# Minibinder variants against a UPAR/Ly6 domain-containing protein

The target was a UPAR/Ly6 domain-containing protein from Episquamata.

Target sequence: MNKLLSVGLWILLAFSMVNSLKCYTCLFELKNGTCPSPKPPCIAQSRESCFRQKLFTESVLLYTTAGCAYDCRDVNGGRHIHHVNKCCTTEMCNSP

Starting minibinder sequence: QNIIERLIKLLKEGKYKELAKELLKIVKEEIKEDSDDDDDDKLNKFTDDEIIEIVVEAIEFMKKFNKHRTDEEIIMILFFVIIVLIAQ

Structure prediction before any mutation:
Amino acid sequence: MNKLLSVGLWILLAFSMVNSLKCYTCLFELKNGTCPSPKPPCIAQSRESCFRQKLFTESVLLYTTAGCAYDCRDVNGGRHIHHVNKCCTTEMCNSP
Amino acid sequence: QNIIERLIKLLKEGKYKELAKELLKIVKEEIKEDSDDDDDDKLNKFTDDEIIEIVVEAIEFMKKFNKHRTDEEIIMILFFVIIVLIAQ
Repeated sequence: MNKLLSVGLWILLAFSMVNSLKCYTCLFELKNGTCPSPKPPCIAQSRESCFRQKLFTESVLLYTTAGCAYDCRDVNGGRHIHHVNKCCTTEMCNSP
Repeated sequence: QNIIERLIKLLKEGKYKELAKELLKIVKEEIKEDSDDDDDDKLNKFTDDEIIEIVVEAIEFMKKFNKHRTDEEIIMILFFVIIVLIAQ
């Protein structure tokens, strides 16, 4: 009886020590890297990671956006626009 | 506002070319109101048709890869994209 309660308590304590992944969030950055609409960091949910995404056309940077993304994958490609997406999984790793 | 609701409706209906045209029209009208010109002889790197094509491709990309963004947030990014393109 007491050993079962002790094990259950330790399992609950170990579970509560899991930290959430926080990611930098910005709807779009200006050319100088400033975020005109700052938001609190997002909390990455299950199967989310931090992301930072840039879109270009003919070497013109159209936007940079950052946040949390489900099933994030590093991407580089496109047709008229060229897009780059970078994923990472440490706290605020997607910050400028 | 009624303008934002109309833009979101176009986005939800998948009318991306119409959305891009409306966005470009709105930005141009705001620029015109801020400038005192009747004969603006500006050299633009991108034609209107090119801007519309780039914006449509950007919408398609964001719908596929930015699913966490609300429709309002997507519209805000698209306004910014058009301003950047016009400023070239």

All structures and binding effects described here were computed, and none was observed experimentally.

## I74T

Binder Ile74, in helix 4, had no consistent contact with the target. With I74T, predicted affinity stayed about level with the running best, which remained the starting design. Thr74 made no consistent contact either, which probably explains the tolerance. Elsewhere, binder Phe46 lost its contact with target Thr57.

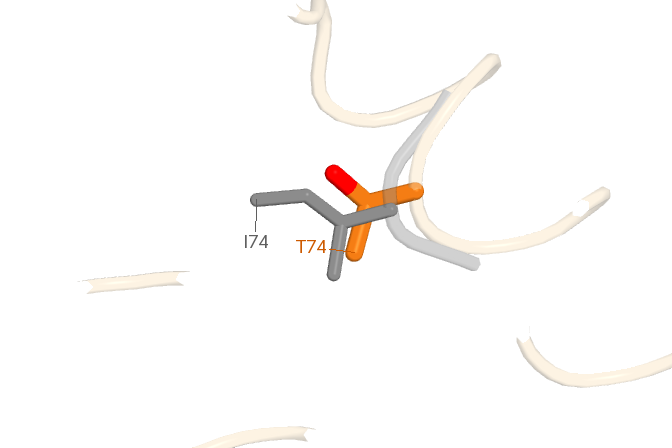
I74T, with no target residue near enough to draw; close-ups show the old side chain in gray, the new one in orange and target residues in blue. Only one of the repeated predictions is pictured each time, with dashes for its possible hydrogen bonds; the text counts only contacts that most of the models share.

## E73M+F80E

In binder helix 4, Glu73 lay against target Leu27 and formed a salt bridge with Lys39, while Phe80 rested on target Phe28 and Tyr63. Carrying E73M+F80E, the binder was predicted to be severely impaired relative to the running best. No reliable complex was obtained. Removing a charge pair and putting a carboxylate against aromatic rings could both be costly, but their effects were not separated.

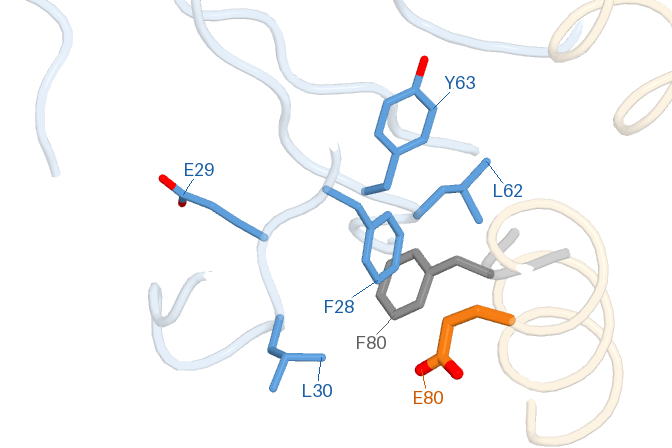
F80E beside target Phe28, Leu30 and Tyr63.

## R69Q+F80I

Binder Arg69, in the loop before helix 4, lay against target Leu27 and hydrogen-bonded to Thr65 and the backbone of Cys26 and Ala66. Binder Phe80 contacted target Phe28 and Tyr63. The sequence containing R69Q+F80I was predicted to bind more loosely than the running best and was set aside.

Gln69 only grazed target Leu27 and Thr65, and Ile80 kept Phe28 but lost Tyr63. Both replacements probably lacked reach. New hydrogen bonds from binder Glu53 and Glu57 to target His80 and His83, respectively, evidently did not compensate.

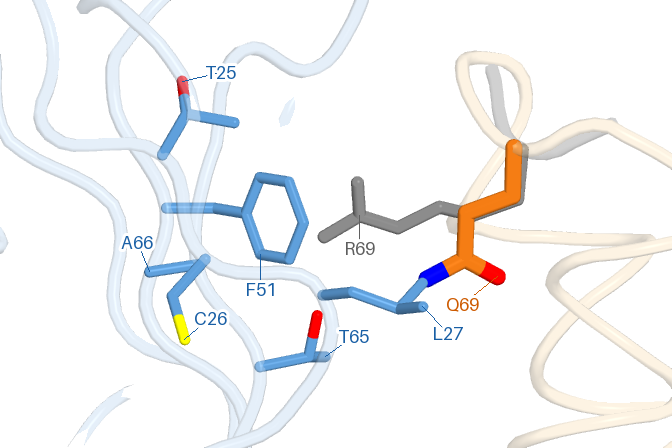
R69Q beside target Cys26, Leu27, Thr65 and Ala66.

## E57L+F80M

Binder Glu57, in helix 3, sat against target His80 and Ile81 and hydrogen-bonded to the Ile81 backbone. Binder Phe80 lay on target Phe28 and Tyr63. E57L+F80M probably caused a large impairment in binding compared with the running best. The binder could not be placed with confidence. Leucine has no hydrogen-bonding side chain and methionine has no ring, so either mutation may have contributed.

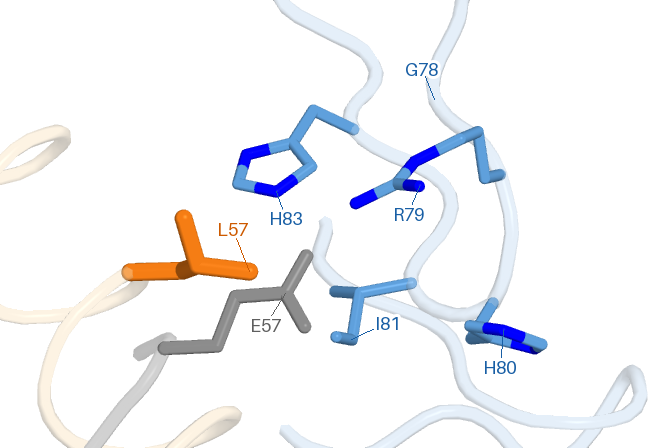
E57L beside target His80, Ile81 and His83.

## E57K+F80I

This variant reversed the charge of binder Glu57, next to target His80 and Ile81, and replaced the ring of binder Phe80, next to target Phe28 and Tyr63. The E57K+F80I variant showed poorer predicted binding than the running best. Its position on the target was uncertain. Lysine may suit the histidine-rich target loop less well than an acid, although the accompanying F80I left that unresolved.

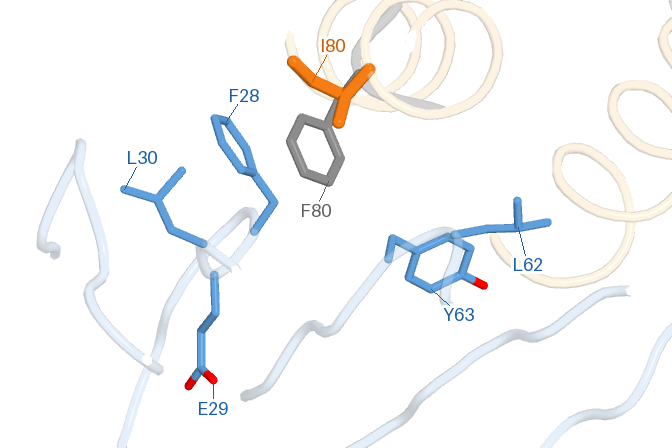
F80I beside target Phe28, Leu30 and Tyr63.

## L85W

Binder Leu85, toward the end of helix 4, contacted Leu62 on a target strand. Predicted affinity with L85W was diminished versus the running best. No dependable binding arrangement emerged. Tryptophan preserves hydrophobicity, so the likelier difficulty was fitting a large, rigid indole into a site occupied by leucine.

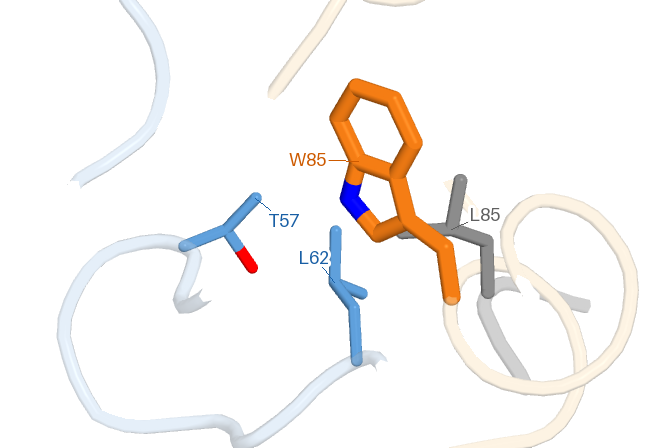
L85W beside target Thr57 and Leu62.

## I54Y+R69V

Binder Ile54, in helix 3, lay against target Thr57 and Ile81, and binder Arg69 hydrogen-bonded to target Cys26, Thr65 and Ala66. Carrying I54Y+R69V, the binder was expected to bind less well than the running best. The modelled complex was too uncertain to interpret. Valine cannot reproduce arginine's side-chain hydrogen bonds, and tyrosine may have crowded its site, but neither effect was isolated.

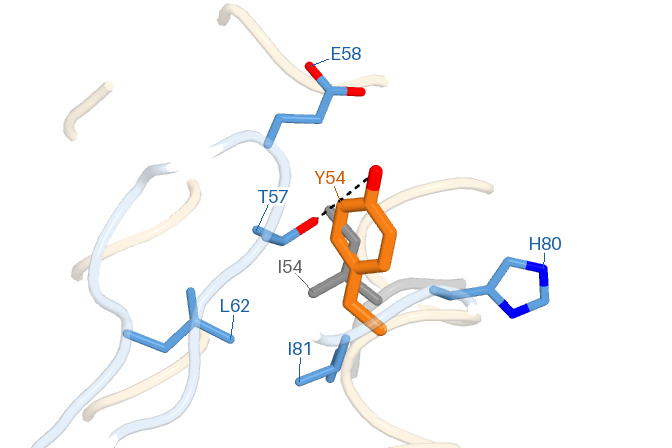
I54Y beside target Thr57, His80 and Ile81.

## F80I

Binder Phe80, which spanned target Phe28 and Tyr63, was next mutated alone. The sequence containing F80I bound more loosely than the running best in the prediction. Ile80 contacted only Phe28, suggesting that a shorter, branched side chain could not bridge the two target rings. Binder His68 also exchanged its contact with target Phe51 for a hydrogen bond to Glu48, and binder Lys64 approached the like-charged target Arg73. F80I could therefore account for some of the loss in the earlier pairs containing it.

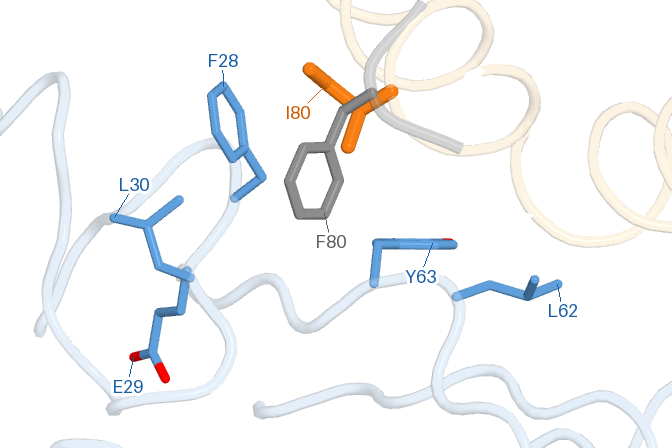
F80I beside target Phe28, Leu30 and Tyr63.

## E73Q+F80I

This variant neutralized binder Glu73, which contacted target Leu27 and Lys39, and again replaced binder Phe80, which contacted target Phe28 and Tyr63. The probable effect of E73Q+F80I was impaired binding relative to the running best.

Gln73 stayed against target Leu27 without the salt bridge, and Ile80 again missed Tyr63. Among other shifts, binder Glu60 paired with target Arg79, and binder Ile54 left target Thr57. Because F80I alone was already unfavorable, any additional cost of E73Q was unclear.

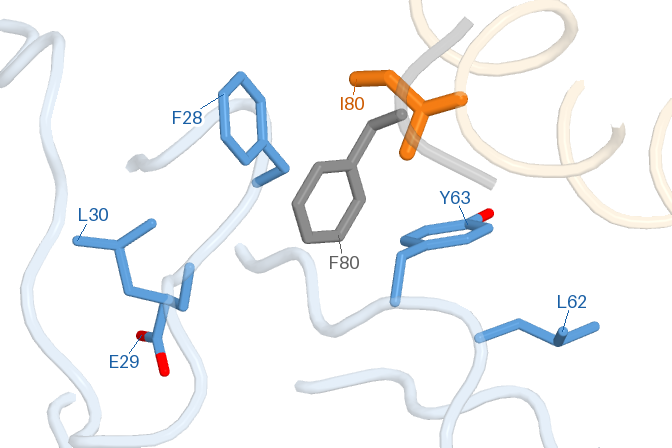
F80I beside target Phe28, Leu30 and Tyr63.

## R69D

Binder Arg69 lay on target Leu27 and hydrogen-bonded to Cys26, Thr65 and Ala66, but also sat near the like-charged Lys39. The R69D variant showed poorer computed binding than the running best. Asp69 formed none of those bonds and only brushed Leu27, while binder His68 shifted from target Phe51 to Glu48. Arginine's reach and ability to donate hydrogen bonds probably outweighed any repulsion from Lys39.

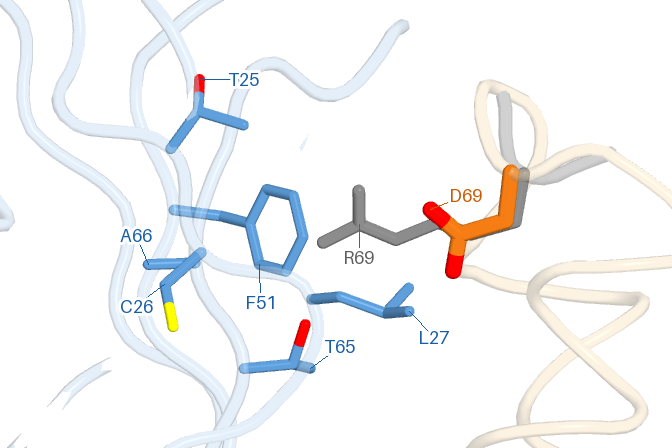
R69D beside target Cys26, Leu27, Thr65 and Ala66.

## F65L+E73I

Binder Phe65, in helix 3, made only glancing contact with target Gln53, whereas binder Glu73 engaged target Leu27 and Lys39. With F65L+E73I, predicted affinity fell far below the running best. The binder had no reliable placement. As with E73M+F80E, a nonpolar residue had replaced the acid beside the target lysine, although a contribution from F65L could not be excluded.

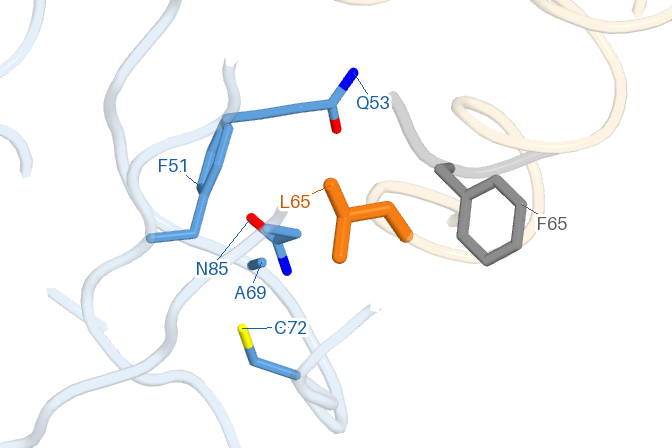
F65L beside target Phe51, Gln53 and Ala69.

## M76Y

Binder Met76, in helix 4, rested against Leu27 in a target loop. Carrying M76Y, the binder was improved in predicted binding and became the running best. Tyr76 touched target Leu27 and Phe28 only lightly. An aromatic ring is chemically plausible beside these hydrophobic residues, but such faint contacts did not explain the gain.

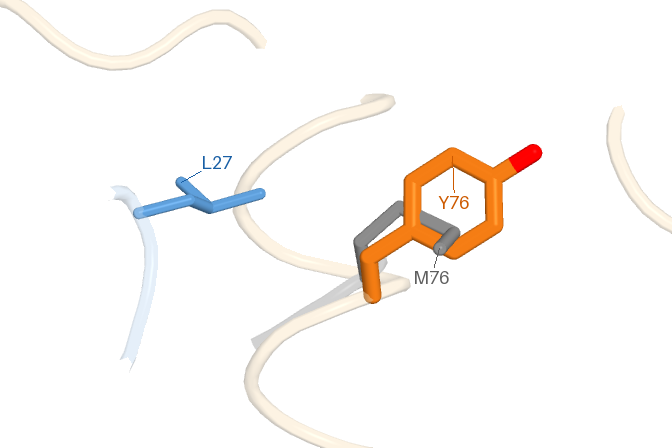
M76Y beside target Leu27.

## A58V

In the M76Y design, binder Ala58 in helix 3 scarcely reached target Leu55 and Ile81. The sequence containing A58V was predicted to bind more tightly and became the running best, with M76Y retained. Val58 packed against target Leu55, and binder Tyr76 settled onto target Leu27. Valine's extra methyl groups probably filled hydrophobic space that alanine had left open.

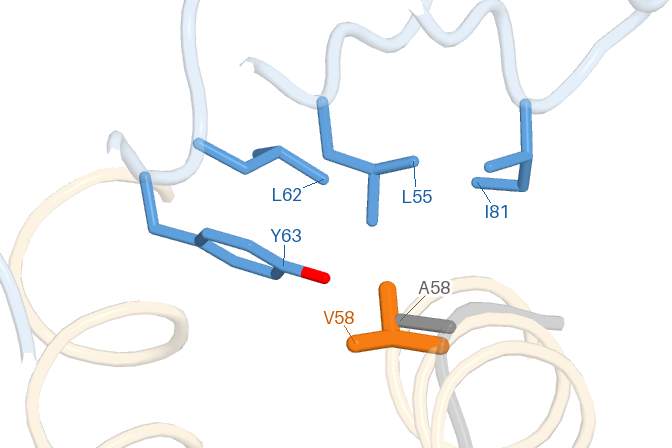
A58V beside target Leu55, Leu62, Tyr63 and Ile81.

## N66H

In the running best, binder Asn66, in the loop after helix 3, hydrogen-bonded to target Gln53 and Tyr63. N66H probably impaired binding, and it was not kept. His66 retained only the bond to Gln53. Binder Val81 gained contact with target Tyr63, but binder Met62 lost it, binder His68 left target Phe51, and binder Arg69 lost its bond to target Ala66. The bulkier imidazole may have displaced a loop that the compact amide had held in place.

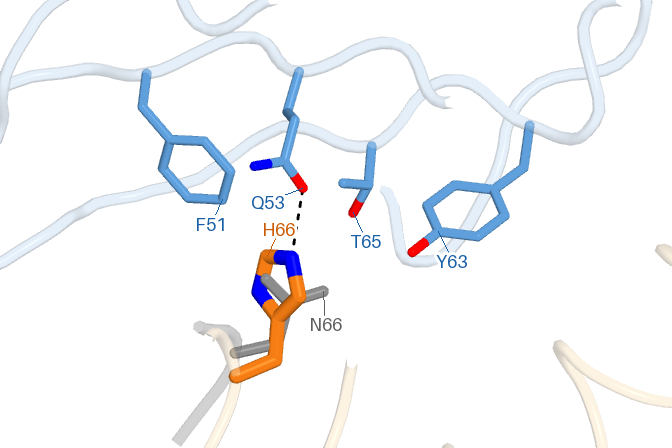
N66H beside target Phe51, Gln53, Tyr63 and Thr65.

## E57L

Binder Glu57 now hydrogen-bonded to target His80 and lay against both His80 and Ile81. The E57L variant showed much poorer predicted binding than the running best. Leu57 kept only the Ile81 contact. Binder Met62 and Tyr76 also lost their packing against target Tyr63 and Leu27, respectively. Together with the earlier leucine and lysine variants, this suggested that the site favored a hydrogen-bond acceptor, and that nonpolar contact alone was insufficient.

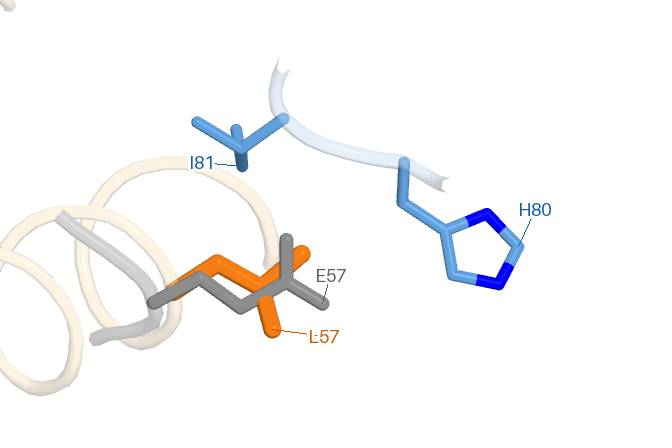
E57L beside target His80 and Ile81.

## E73I

In the running best, binder Glu73 contacted target Leu27 but showed no salt bridge to Lys39. Predicted affinity with E73I alone was greatly diminished, and the running best stood. No trustworthy complex was obtained. A lost salt bridge could not fully explain this result. The site may need a polar side chain near the target lysine, or β-branched isoleucine may fit poorly at this point in the helix.

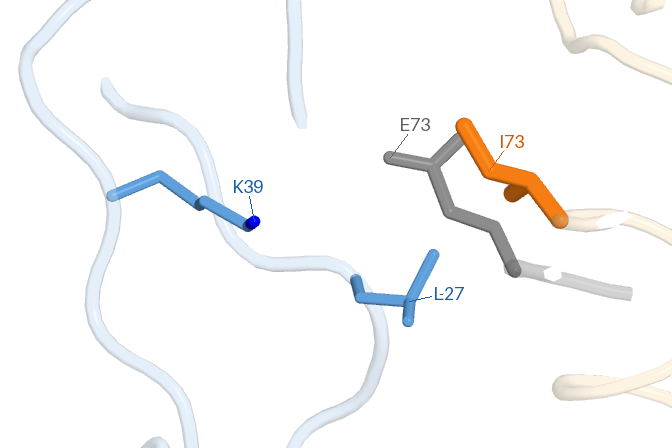
E73I beside target Leu27 and Lys39.

## H68M+E73D

Binder His68, in the loop between helices 3 and 4, lay against target Phe51, and binder Glu73 against target Leu27. Carrying H68M+E73D, the binder was predicted to bind better than the running best and replaced it, retaining A58V and M76Y.

Met68 kept the Phe51 contact. Asp73 stayed against Leu27 and formed a salt bridge with target Lys39, although binder Tyr76 no longer packed against Leu27. A more hydrophobic partner for Phe51 and a better-placed carboxylate were both plausible benefits, which this variant could not distinguish.

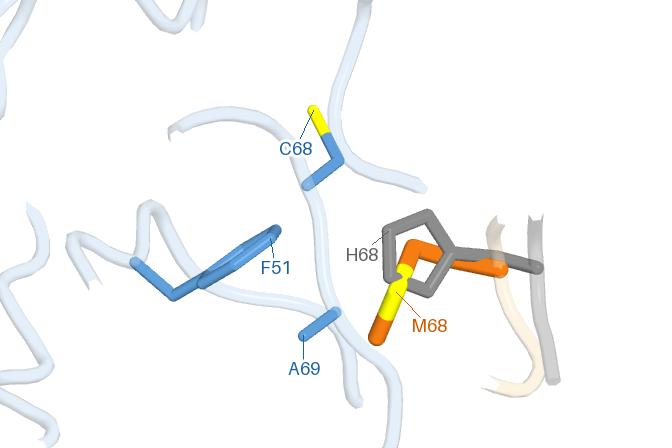
H68M beside target Phe51, Cys68 and Ala69.

## M68H

Binder Met68, which contacted target Phe51, was reverted to histidine while binder Asp73 was retained. In the prediction, the sequence containing M68H bound more loosely than the running best, so methionine stayed. His68 also contacted Phe51, leaving no lost contact to explain the difference. Flexible, nonpolar methionine probably suited the ring better than a polar imidazole. The reversion supported a contribution from Met68 but did not establish one from Asp73.

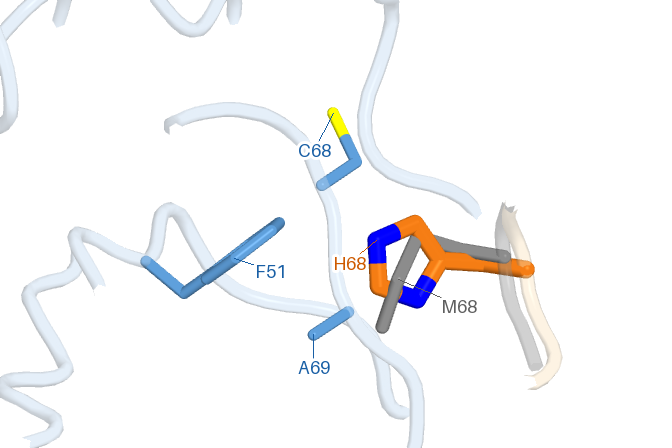
M68H beside target Phe51, Cys68 and Ala69.

## F80M

In the running best, binder Phe80 contacted target Phe28, Leu30 and Tyr63. F80M was a probable impairment to binding and was not carried forward. Met80 retained only Phe28. New contacts from binder Tyr76 to target Leu27 and from binder Val81 to target Tyr63 apparently did not make up the loss. As with isoleucine, hydrophobicity alone seemed unable to replace the broad aromatic face.

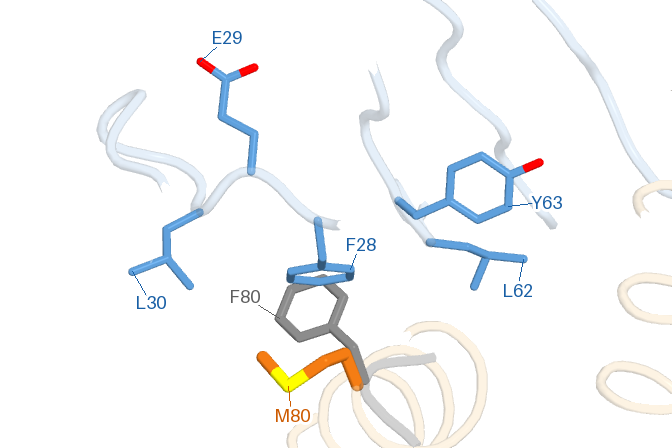
F80M beside target Phe28, Leu30 and Tyr63.

## Final design

The best design overall carried A58V+H68M+E73D+M76Y. It was predicted to bind far better than the starting design, and its interface was modelled with confidence.

Final minibinder sequence: QNIIERLIKLLKEGKYKELAKELLKIVKEEIKEDSDDDDDDKLNKFTDDEIIEIVVEVIEFMKKFNKMRTDEDIIYILFFVIIVLIAQ

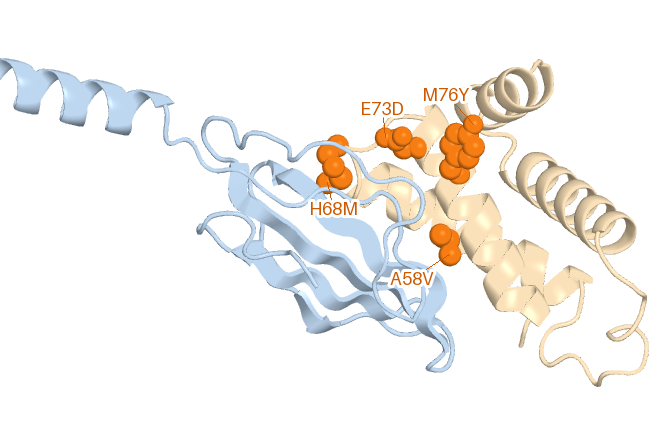
The whole final complex, with the target in pale blue, the binder in pale orange and side chains that differ from the start as orange spheres.

## What the predictions favored at this target

The predictions favored closely fitted hydrophobic side chains. Binder position 80 did best with phenylalanine spanning target Phe28, Leu30 and Tyr63. Valine was preferred to alanine at binder position 58, against target Leu55, and methionine to histidine at position 68, against target Phe51. At binder position 85, leucine suited target Leu62 better than tryptophan. Tyrosine was favored at binder position 76, although its contacts did not show why.

Binder Ile54, Phe61, Met62, Ile77 and Val81 supplied further packing, chiefly against target Leu27, Leu55, Thr57, Leu62 and Tyr63. None was mutated alone, so their preferences remained open. Binder position 74, which had no consistent target contact, tolerated threonine.

The favored polar residues were binder Arg69, donating hydrogen bonds to target Thr65 and the backbone of Cys26 and Ala66, and binder Asn66, bridging target Gln53 and Tyr63. Acids were favored at binder position 73, near target Lys39, and at position 57, beside target His80 and Ile81, although Glu57 showed no hydrogen bond in the final model.

The predictions argued most strongly against nonpolar replacements for those two acids. They also disfavored removing the ring at binder position 80, shortening Arg69, and adding bulk at binder positions 66 or 85.